The target is a PhoU domain-containing protein from Chitinophaga silvisoli, possibly a single domain of it.

Target sequence: MVQQKLKAAFLKLHADLIQAEERHRRRTVEDSEDLFVDLILLAHYVKEEISDRIANNDWDTINLTVLIAPYGKMPIAMAVRFTLLRIYKIAKDIGVHAEIDRILSIKSL

Starting minibinder: SERERRLRREELLANLMIVVQRRRQRLLSSGEYSEAEVRERLAKRYMPKFQGVSPEQLEAALKEFKDKTPGEIMNSDLIKEMAQ

Here is the predicted structure of the unmutated complex.
């Protein structure tokens, strides 16, 4: 079902974001090298698998409830917005802000 | 549609290459590695991230794009071939 696919896609995004934030916090040279590439992959995943589905949505889909740590449960549209802000924060810190902005059109948020 | 999926894959591969080229410039600026050593290191490290791209294609792309702007990478025939 569309809702189950979207919920699963968000679960993967959330797990990958948490892993990216942990790698960023560690700040090893090797983690920084891979983090550039993985953040690009994460941004494309959000655009392709989540944002387009939310943008084409009926009411039931935009109010689908998901769990997002550390905030708890909320509608998926709001949860995705929080994940985008967290991705953007990492992107600024590691110097891929322009690339992420281009992929996600963050200015339009 | 298939056209939209291909264009998005082209964009993904180009953005990955742009970031890898930035890493290439940092490594070359250190003076510790030759251009060939940097290319080999980058190909080995990032091959798993370029799924569906052959090692030969990735190596050729790293060589081809060494002096290209992001716009030139985005519009290249090589990125289009890699995106298939």
């Amino acid at each position: 079902m569309v809702q189950q696919k979207l919920k699963a896609a968000f679960l993967k995004l959330h797990a990958d974001l948490i892993q990216a934030e942990e790698r960023h916090r560690r700040r090893t040279v090797e983690d920084s090298e891979d983090l550039f590439v993985d953040l690009i992959l994460l941004a494309h995943y959000v655009k392709e698998e989540i944002s387009d589905r939310i943008a084409n949505n009926d009411w039931d889909t935009i109010n689908l409830t998901v769990l997002i740590a550390p905030y708890g449960k909320m509608p998926i549209a709001m949860a995705v917005r929080f994940t985008l802000l967290r991705i953007y924060k990492i992107a600024k810190d590691i110097g891929v802000h322009a690339e992420i902005d281009r992929i996600l059109s963050i200015k339009s948020l | 549609s298939e056209r939209e999926r291909r264009l998005r894959r082209e964009e993904l591969l180009a953005n990955l290459m742009i970031v890898v080229q930035r890493r290439r410039q940092r490594l070359l600026s250190s003076g510790e590695y030759s251009e060939a050593e940097v290319r080999e290191r980058l190909a080995k490290r990032y091959m798993p991230k370029f799924q569906g791209v052959s090692p030969e294609q990735l190596e050729a792309a790293l060589k081809e794009f060494k002096d290209k702007t992001p716009g030139e990478i985005m519009n290249s025939d090589l990125i289009k071939e890699m995106a298939q």

All structures and effects here are computed, not measured, with each effect resting on how a structure prediction model scores the interface.

The first variant makes R8->L and N15->L in helix 1 of the starting binder, the initial baseline. R8 lies against target E48 and forms a salt bridge with target D52, while N15 hydrogen-bonds to target H44 and R102. Predicted affinity is essentially unchanged, and neither mutation is kept. L8 contacts target H44, K47, E48, I103 and I106, and L15 meets target I40, E99 and I103. The added packing may simply offset the lost polar bonds.

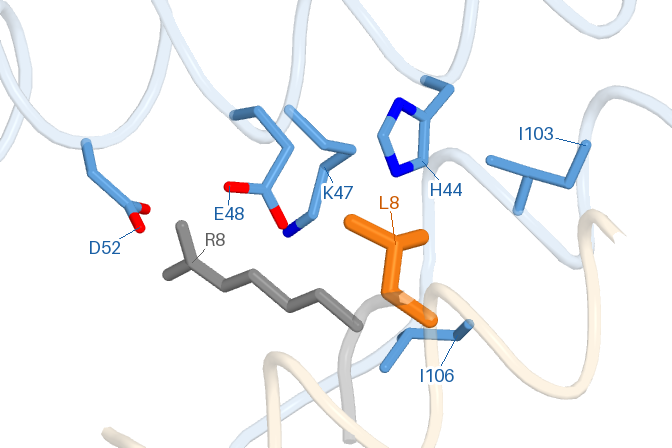
R8->L near target H44, E48, D52 and I106, with the old side chain gray, the new one orange and target residues blue. These views use one predicted model apiece and draw its polar contacts as dashes; the text goes by what most predictions agree on, which may be fewer bonds.

L12->Q and V20->T make two helix 1 positions more polar. L12 rests on target L41 and H44, whereas V20 only grazes target V37. The variant underperforms in silico and is dropped. It has no reliable bound pose, so new contacts are unknown, but glutamine probably covers target L41 less well than leucine does.

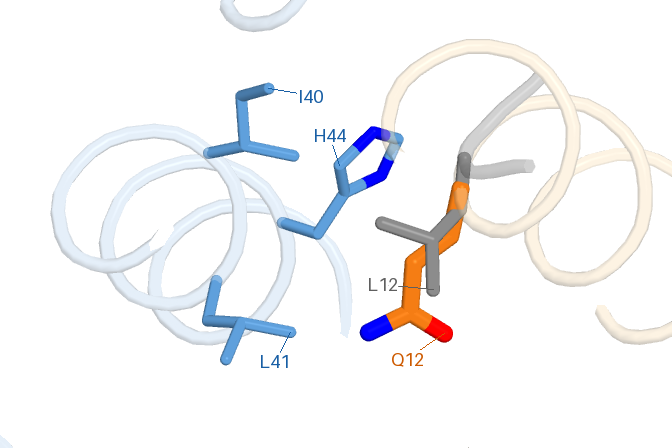
L12->Q beside target I40, L41 and H44.

Next, L12->T is paired with K49->H. L12 contacts target L41 and H44, and K49, in helix 2, lies across target V37 and L41 while pairing with target D38. The predicted effect is negative, and the binder's placement is uncertain. Threonine offers less nonpolar surface, and a mostly neutral histidine is unlikely to keep the salt bridge, so either mutation could be responsible.

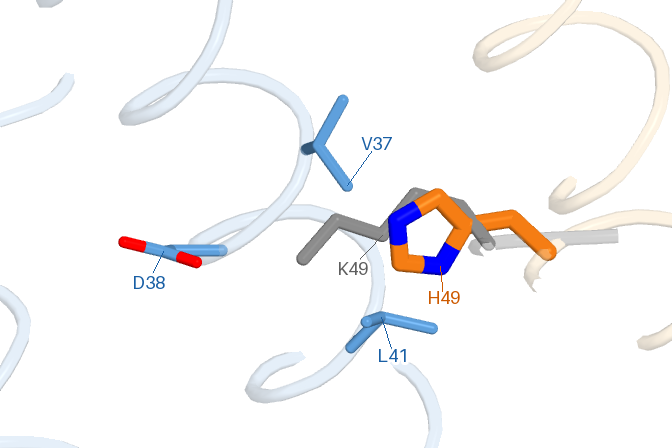
K49->H with target V37, D38 and L41.

R8->Q and E11->Y replace the arginine that meets target E48 and D52 and the glutamate that leans on target H44. By the score, the variant is about level with the baseline, which stays. Q8 still touches target E48 and hydrogen-bonds to D52, while Y11 reaches target H44, I103, I106 and L109. Wider hydrophobic contact here again brings no net gain, perhaps because a salt bridge is given up.

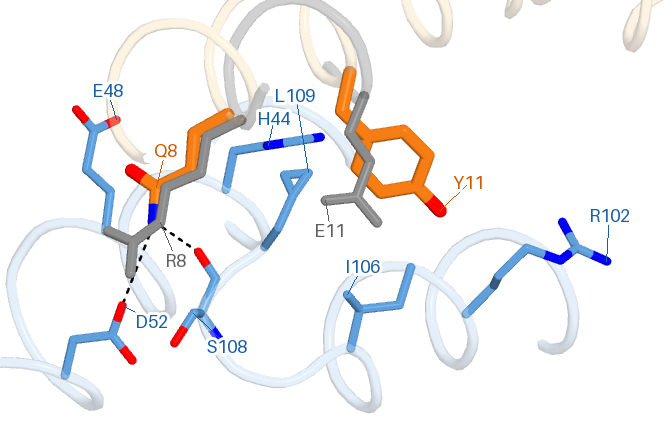
R8->Q and E11->Y among target H44, E48, D52, I106 and L109.

R8->K retains the positive charge facing target E48 and D52, and V19->D puts an acid where helix 1 sits on target F36 and I40. Predicted affinity is much lower, with no dependable pose. The aspartate is the likelier cause, since burying a charge against nonpolar side chains is costly, though the two mutations are not separated.

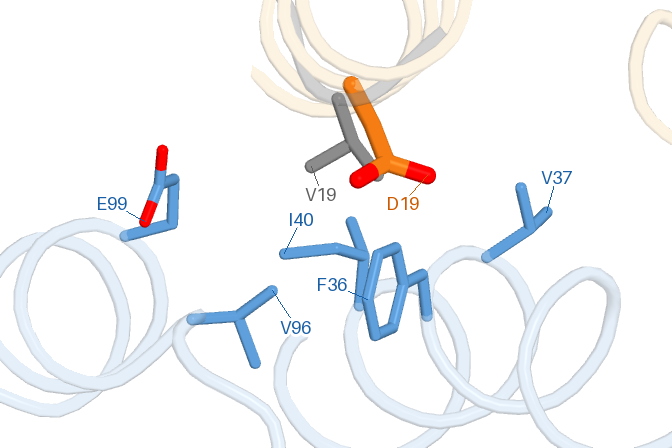
V19->D, overlaid on the baseline pose, near target F36, V37 and I40.

L12->K, L16->F and Y46->K arrive together. In helix 1, L12 touches target L41 and H44, and L16 covers target V37, I40 and L41. Y46, in helix 2, rests on target V37 and hydrogen-bonds to the backbone of target E33. The variant is inferior by the score and cannot be placed with confidence. Two new charges and a bulkier ring plausibly disrupt packing on this hydrophobic patch.

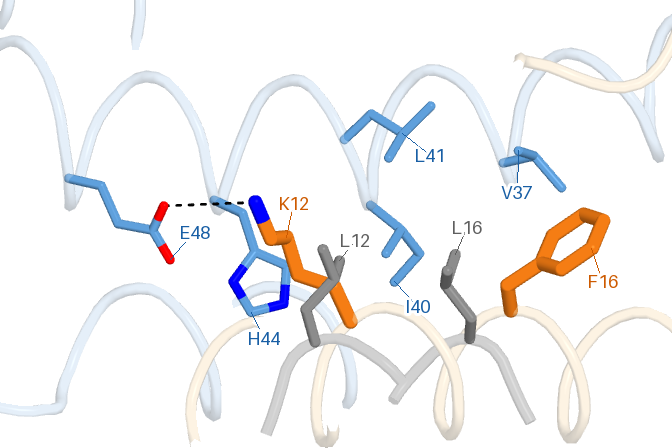
L12->K and L16->F facing target V37, I40, L41 and H44.

L12->Y sets an aromatic ring where leucine meets target L41 and H44, and R23->H replaces a helix 1 arginine salt-bridged to target E33. Predicted affinity is lower, and no trustworthy pose emerges. Tyrosine may fit the leucine's space poorly, and histidine probably lacks the reach and charge to hold the target glutamate.

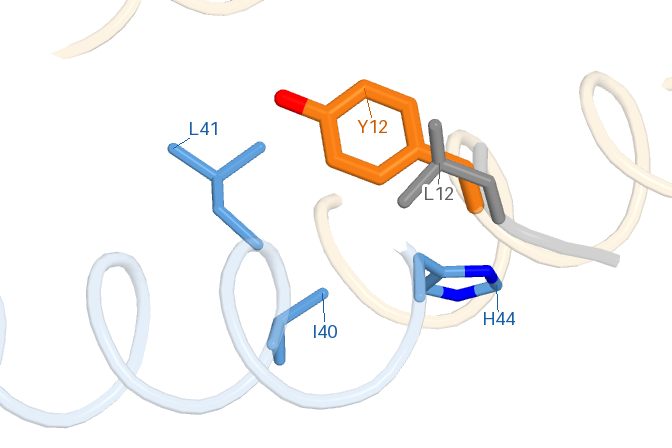
L12->Y next to target I40, L41 and H44.

R8->E and N15->D add two acids to helix 1, where R8 contacts target E48 and D52 and N15 hydrogen-bonds to target H44 and R102. The predicted effect is strongly positive, and this variant becomes the baseline. E8 forms a salt bridge with target K47 and a hydrogen bond to H44, although it sits near the like charge of target E48. D15 keeps the hydrogen bond to target H44, touches I40 and forms a salt bridge with R102. Matching these basic target residues probably explains the gain, but neither mutation is tested alone.

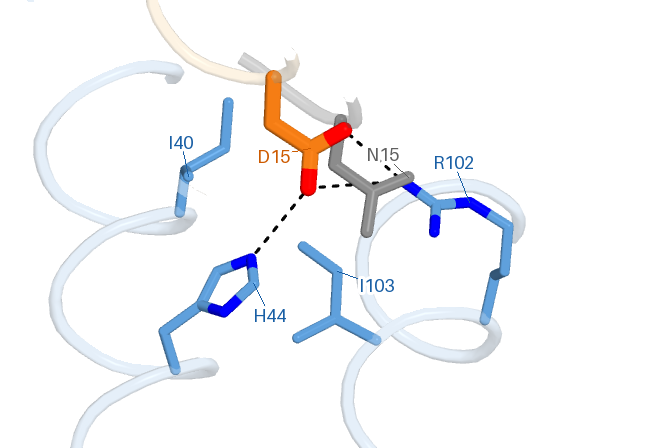
N15->D with target I40, H44, R102 and I103.

On that baseline come E11->Q, R22->M and D77->P. E11 only brushes target H44 and K47, R22 in helix 1 has marginal contact with target F36 and E99, and D77 in helix 5 has no steady target partner. The variant underperforms by a wide margin in silico. Q11 settles against target H44 and M22 against target F36, while P77 makes no regular contact. These contacts do not explain the loss, though proline might disturb the binder's own helix.

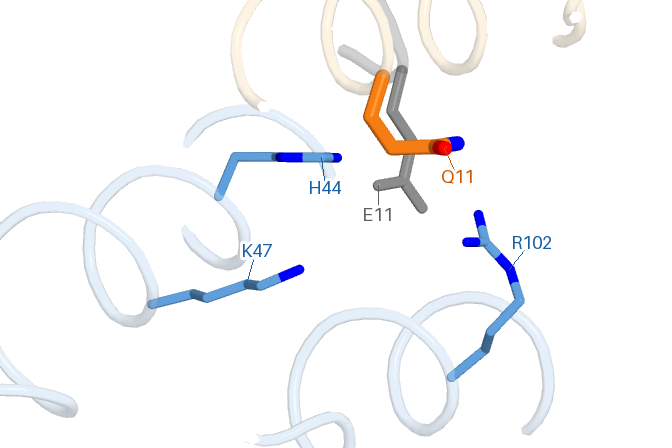
E11->Q near target H44, K47 and R102.

L12->Y and L16->N change the two leucines that together cover target V37, I40, L41 and H44. Predicted affinity is far lower, and the binding arrangement is unresolved. A small, polar asparagine likely leaves the hydrophobic patch poorly covered, and the tyrosine may add a mismatch in shape.

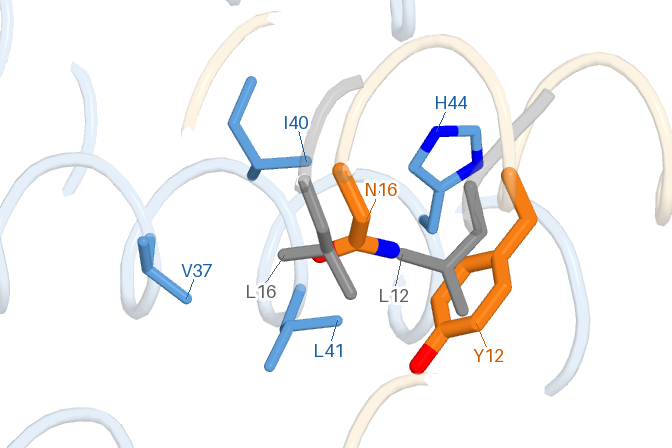
L12->Y and L16->N opposite target V37, I40, L41 and H44.

L16->E and Y46->E introduce an acid on each of the first two helices. L16 sits on target V37, I40 and L41, and in this baseline Y46 contacts target V37 and hydrogen-bonds to D34. The predicted effect is strongly negative, with no convincing pose. In the baseline arrangement, E16 would face nonpolar side chains and E46 would approach target D34, both presumably unfavorable.

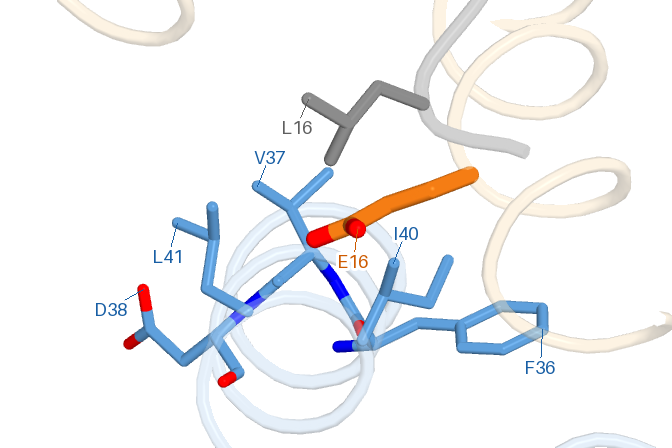
L16->E, superimposed on the baseline pose, with target V37, I40 and L41.

E8->Q neutralizes the residue that pairs with target K47 and touches H44 and E48, while Y46->A removes the ring lying on target D34 and V37. By the score this variant is far inferior, and its pose is unreliable. Glutamine at binder position 8 is tolerated in an earlier variant, which points tentatively to the missing tyrosine, although the lost charge may also count.

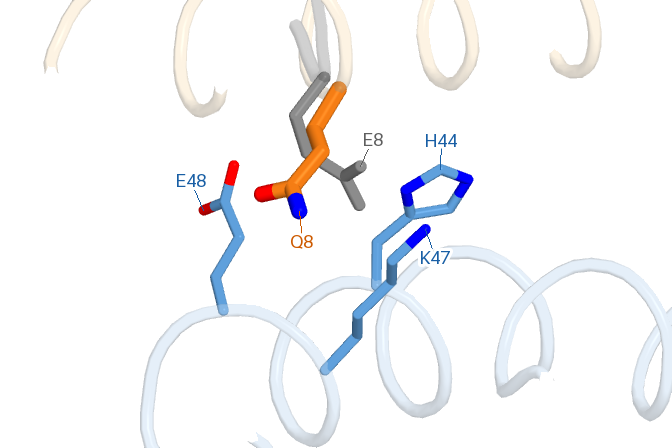
E8->Q, laid over the baseline pose, beside target H44, K47 and E48.

R22->M returns, this time with R45->E. R22 lightly touches target F36 and E99, and R45 in helix 2 forms salt bridges with target D31 and D34. Predicted affinity is much lower. M22 lies against target F36, while E45 loses both bridges and sits close to target D34. Repulsion is a plausible cause, but both variants carrying M22 fare poorly, so it may contribute too.

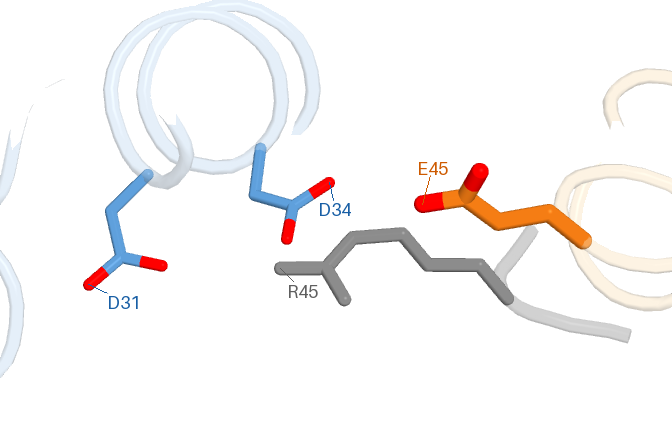
R45->E facing target D31 and D34.

E8->K, R9->K and L12->N all fall in helix 1. E8 engages target H44, K47 and E48, R9 has no consistent target contact, and L12 rests on target L41 and H44. The variant underperforms heavily in silico and lacks a well-defined pose. K8 cannot keep the salt bridge to target K47, and asparagine probably gives up the leucine's nonpolar packing.

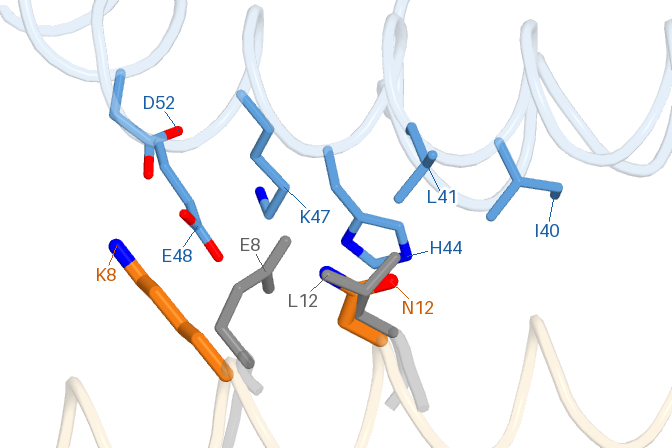
E8->K and L12->N near target L41, H44, K47 and E48.

Another variant combines E8->R, V19->P and M74->R. E8 bonds to target H44 and K47, V19 now contacts target E33, F36 and V37, and M74 in helix 4 has no steady contact with the target. Predicted affinity is higher, and all three mutations enter the baseline. R8 lies against target E48, P19 adds target I40 to the valine's contacts, and D15 gains contact with target I103. R74 approaches target R102, a like charge. Proline often strains a helix, but its compact ring may fit this surface closely, and R8 removes an acid from beside target E48. No single mutation can be credited.

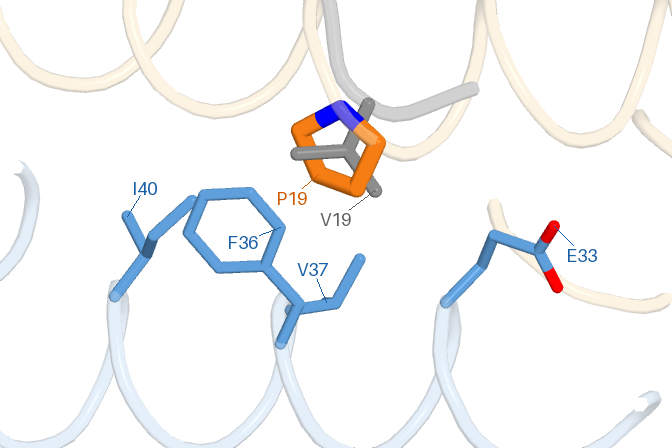
V19->P with target E33, F36, V37 and I40.

E4->H, L16->F and R26->E follow, all in helix 1. E4 has no regular target partner, L16 covers target V37, I40 and L41, and R26 forms a salt bridge with target E33. The predicted effect is large and negative. F16 keeps only target V37, and neither H4 nor E26 makes steady contact. R8 gains a salt bridge to target D52, but P19 loses target E33, and R23 loses its bonds to target E33 and the E30 backbone. The larger ring may shift the helix, while the charge reversal probably loosens its hold on the acidic patch.

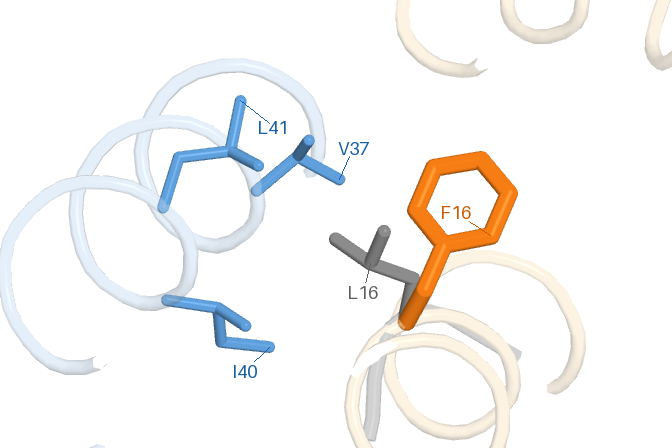
L16->F beside target V37, I40 and L41.

L16->I, P19->Y and R22->Y alter successive turns of helix 1. L16 contacts target V37, I40 and L41, P19 nestles among target E33, F36, V37 and I40, and R22 skims target E33, F36 and E99. The variant is far inferior by the score, with no credible pose. Tyrosine may be too large for position 19, and branching near the backbone may keep isoleucine from packing as leucine does.

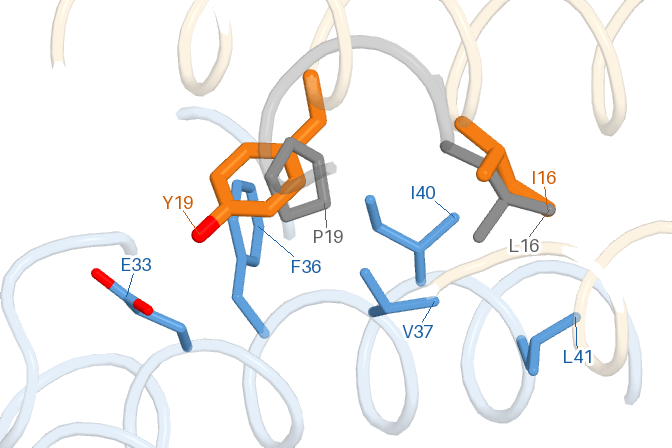
P19->Y and L16->I among target E33, F36, V37, I40 and L41.

The best design overall is the baseline produced by E8->R, V19->P and M74->R. With position 8 back at arginine, it differs from the start by N15->D, V19->P and M74->R. Its predicted affinity is far higher than the starting binder's, and its interface is modelled with confidence.

Final sequence: SERERRLRREELLADLMIPVQRRRQRLLSSGEYSEAEVRERLAKRYMPKFQGVSPEQLEAALKEFKDKTPGEIRNSDLIKEMAQ

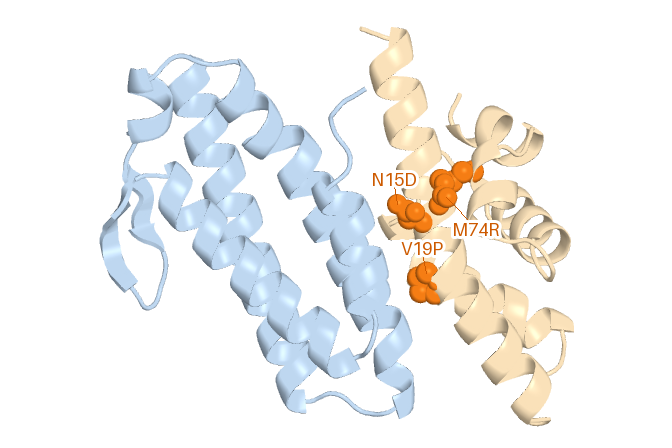
The final complex, with the target pale blue, the binder pale orange and side chains that differ from the start as orange spheres.

The predictions favor a binder with compact nonpolar side chains over target F36, V37, I40 and L41 and the neighboring H44. That means leucine at binder positions 12 and 16 and proline or valine at 19, supported by Y46, which covers target V37 and hydrogen-bonds to D34. Around this center they favor complementary charges: binder D15 toward target H44 and R102, R23 and R26 toward target E33, R45 toward target D34, and K49 toward target D38. Binder position 8 accepts several kinds of side chain, and extra hydrophobic contact from positions 8 and 11 shows no net predicted benefit.

They disfavor polar, charged or aromatic replacements at binder positions 12, 16 and 19, removal of Y46, and acids facing the target's acidic stretch from D31 to D38. Binder R22 also looks worth keeping despite its light contacts. Because every variant carries several mutations, these preferences are inferred from combinations and remain predictions.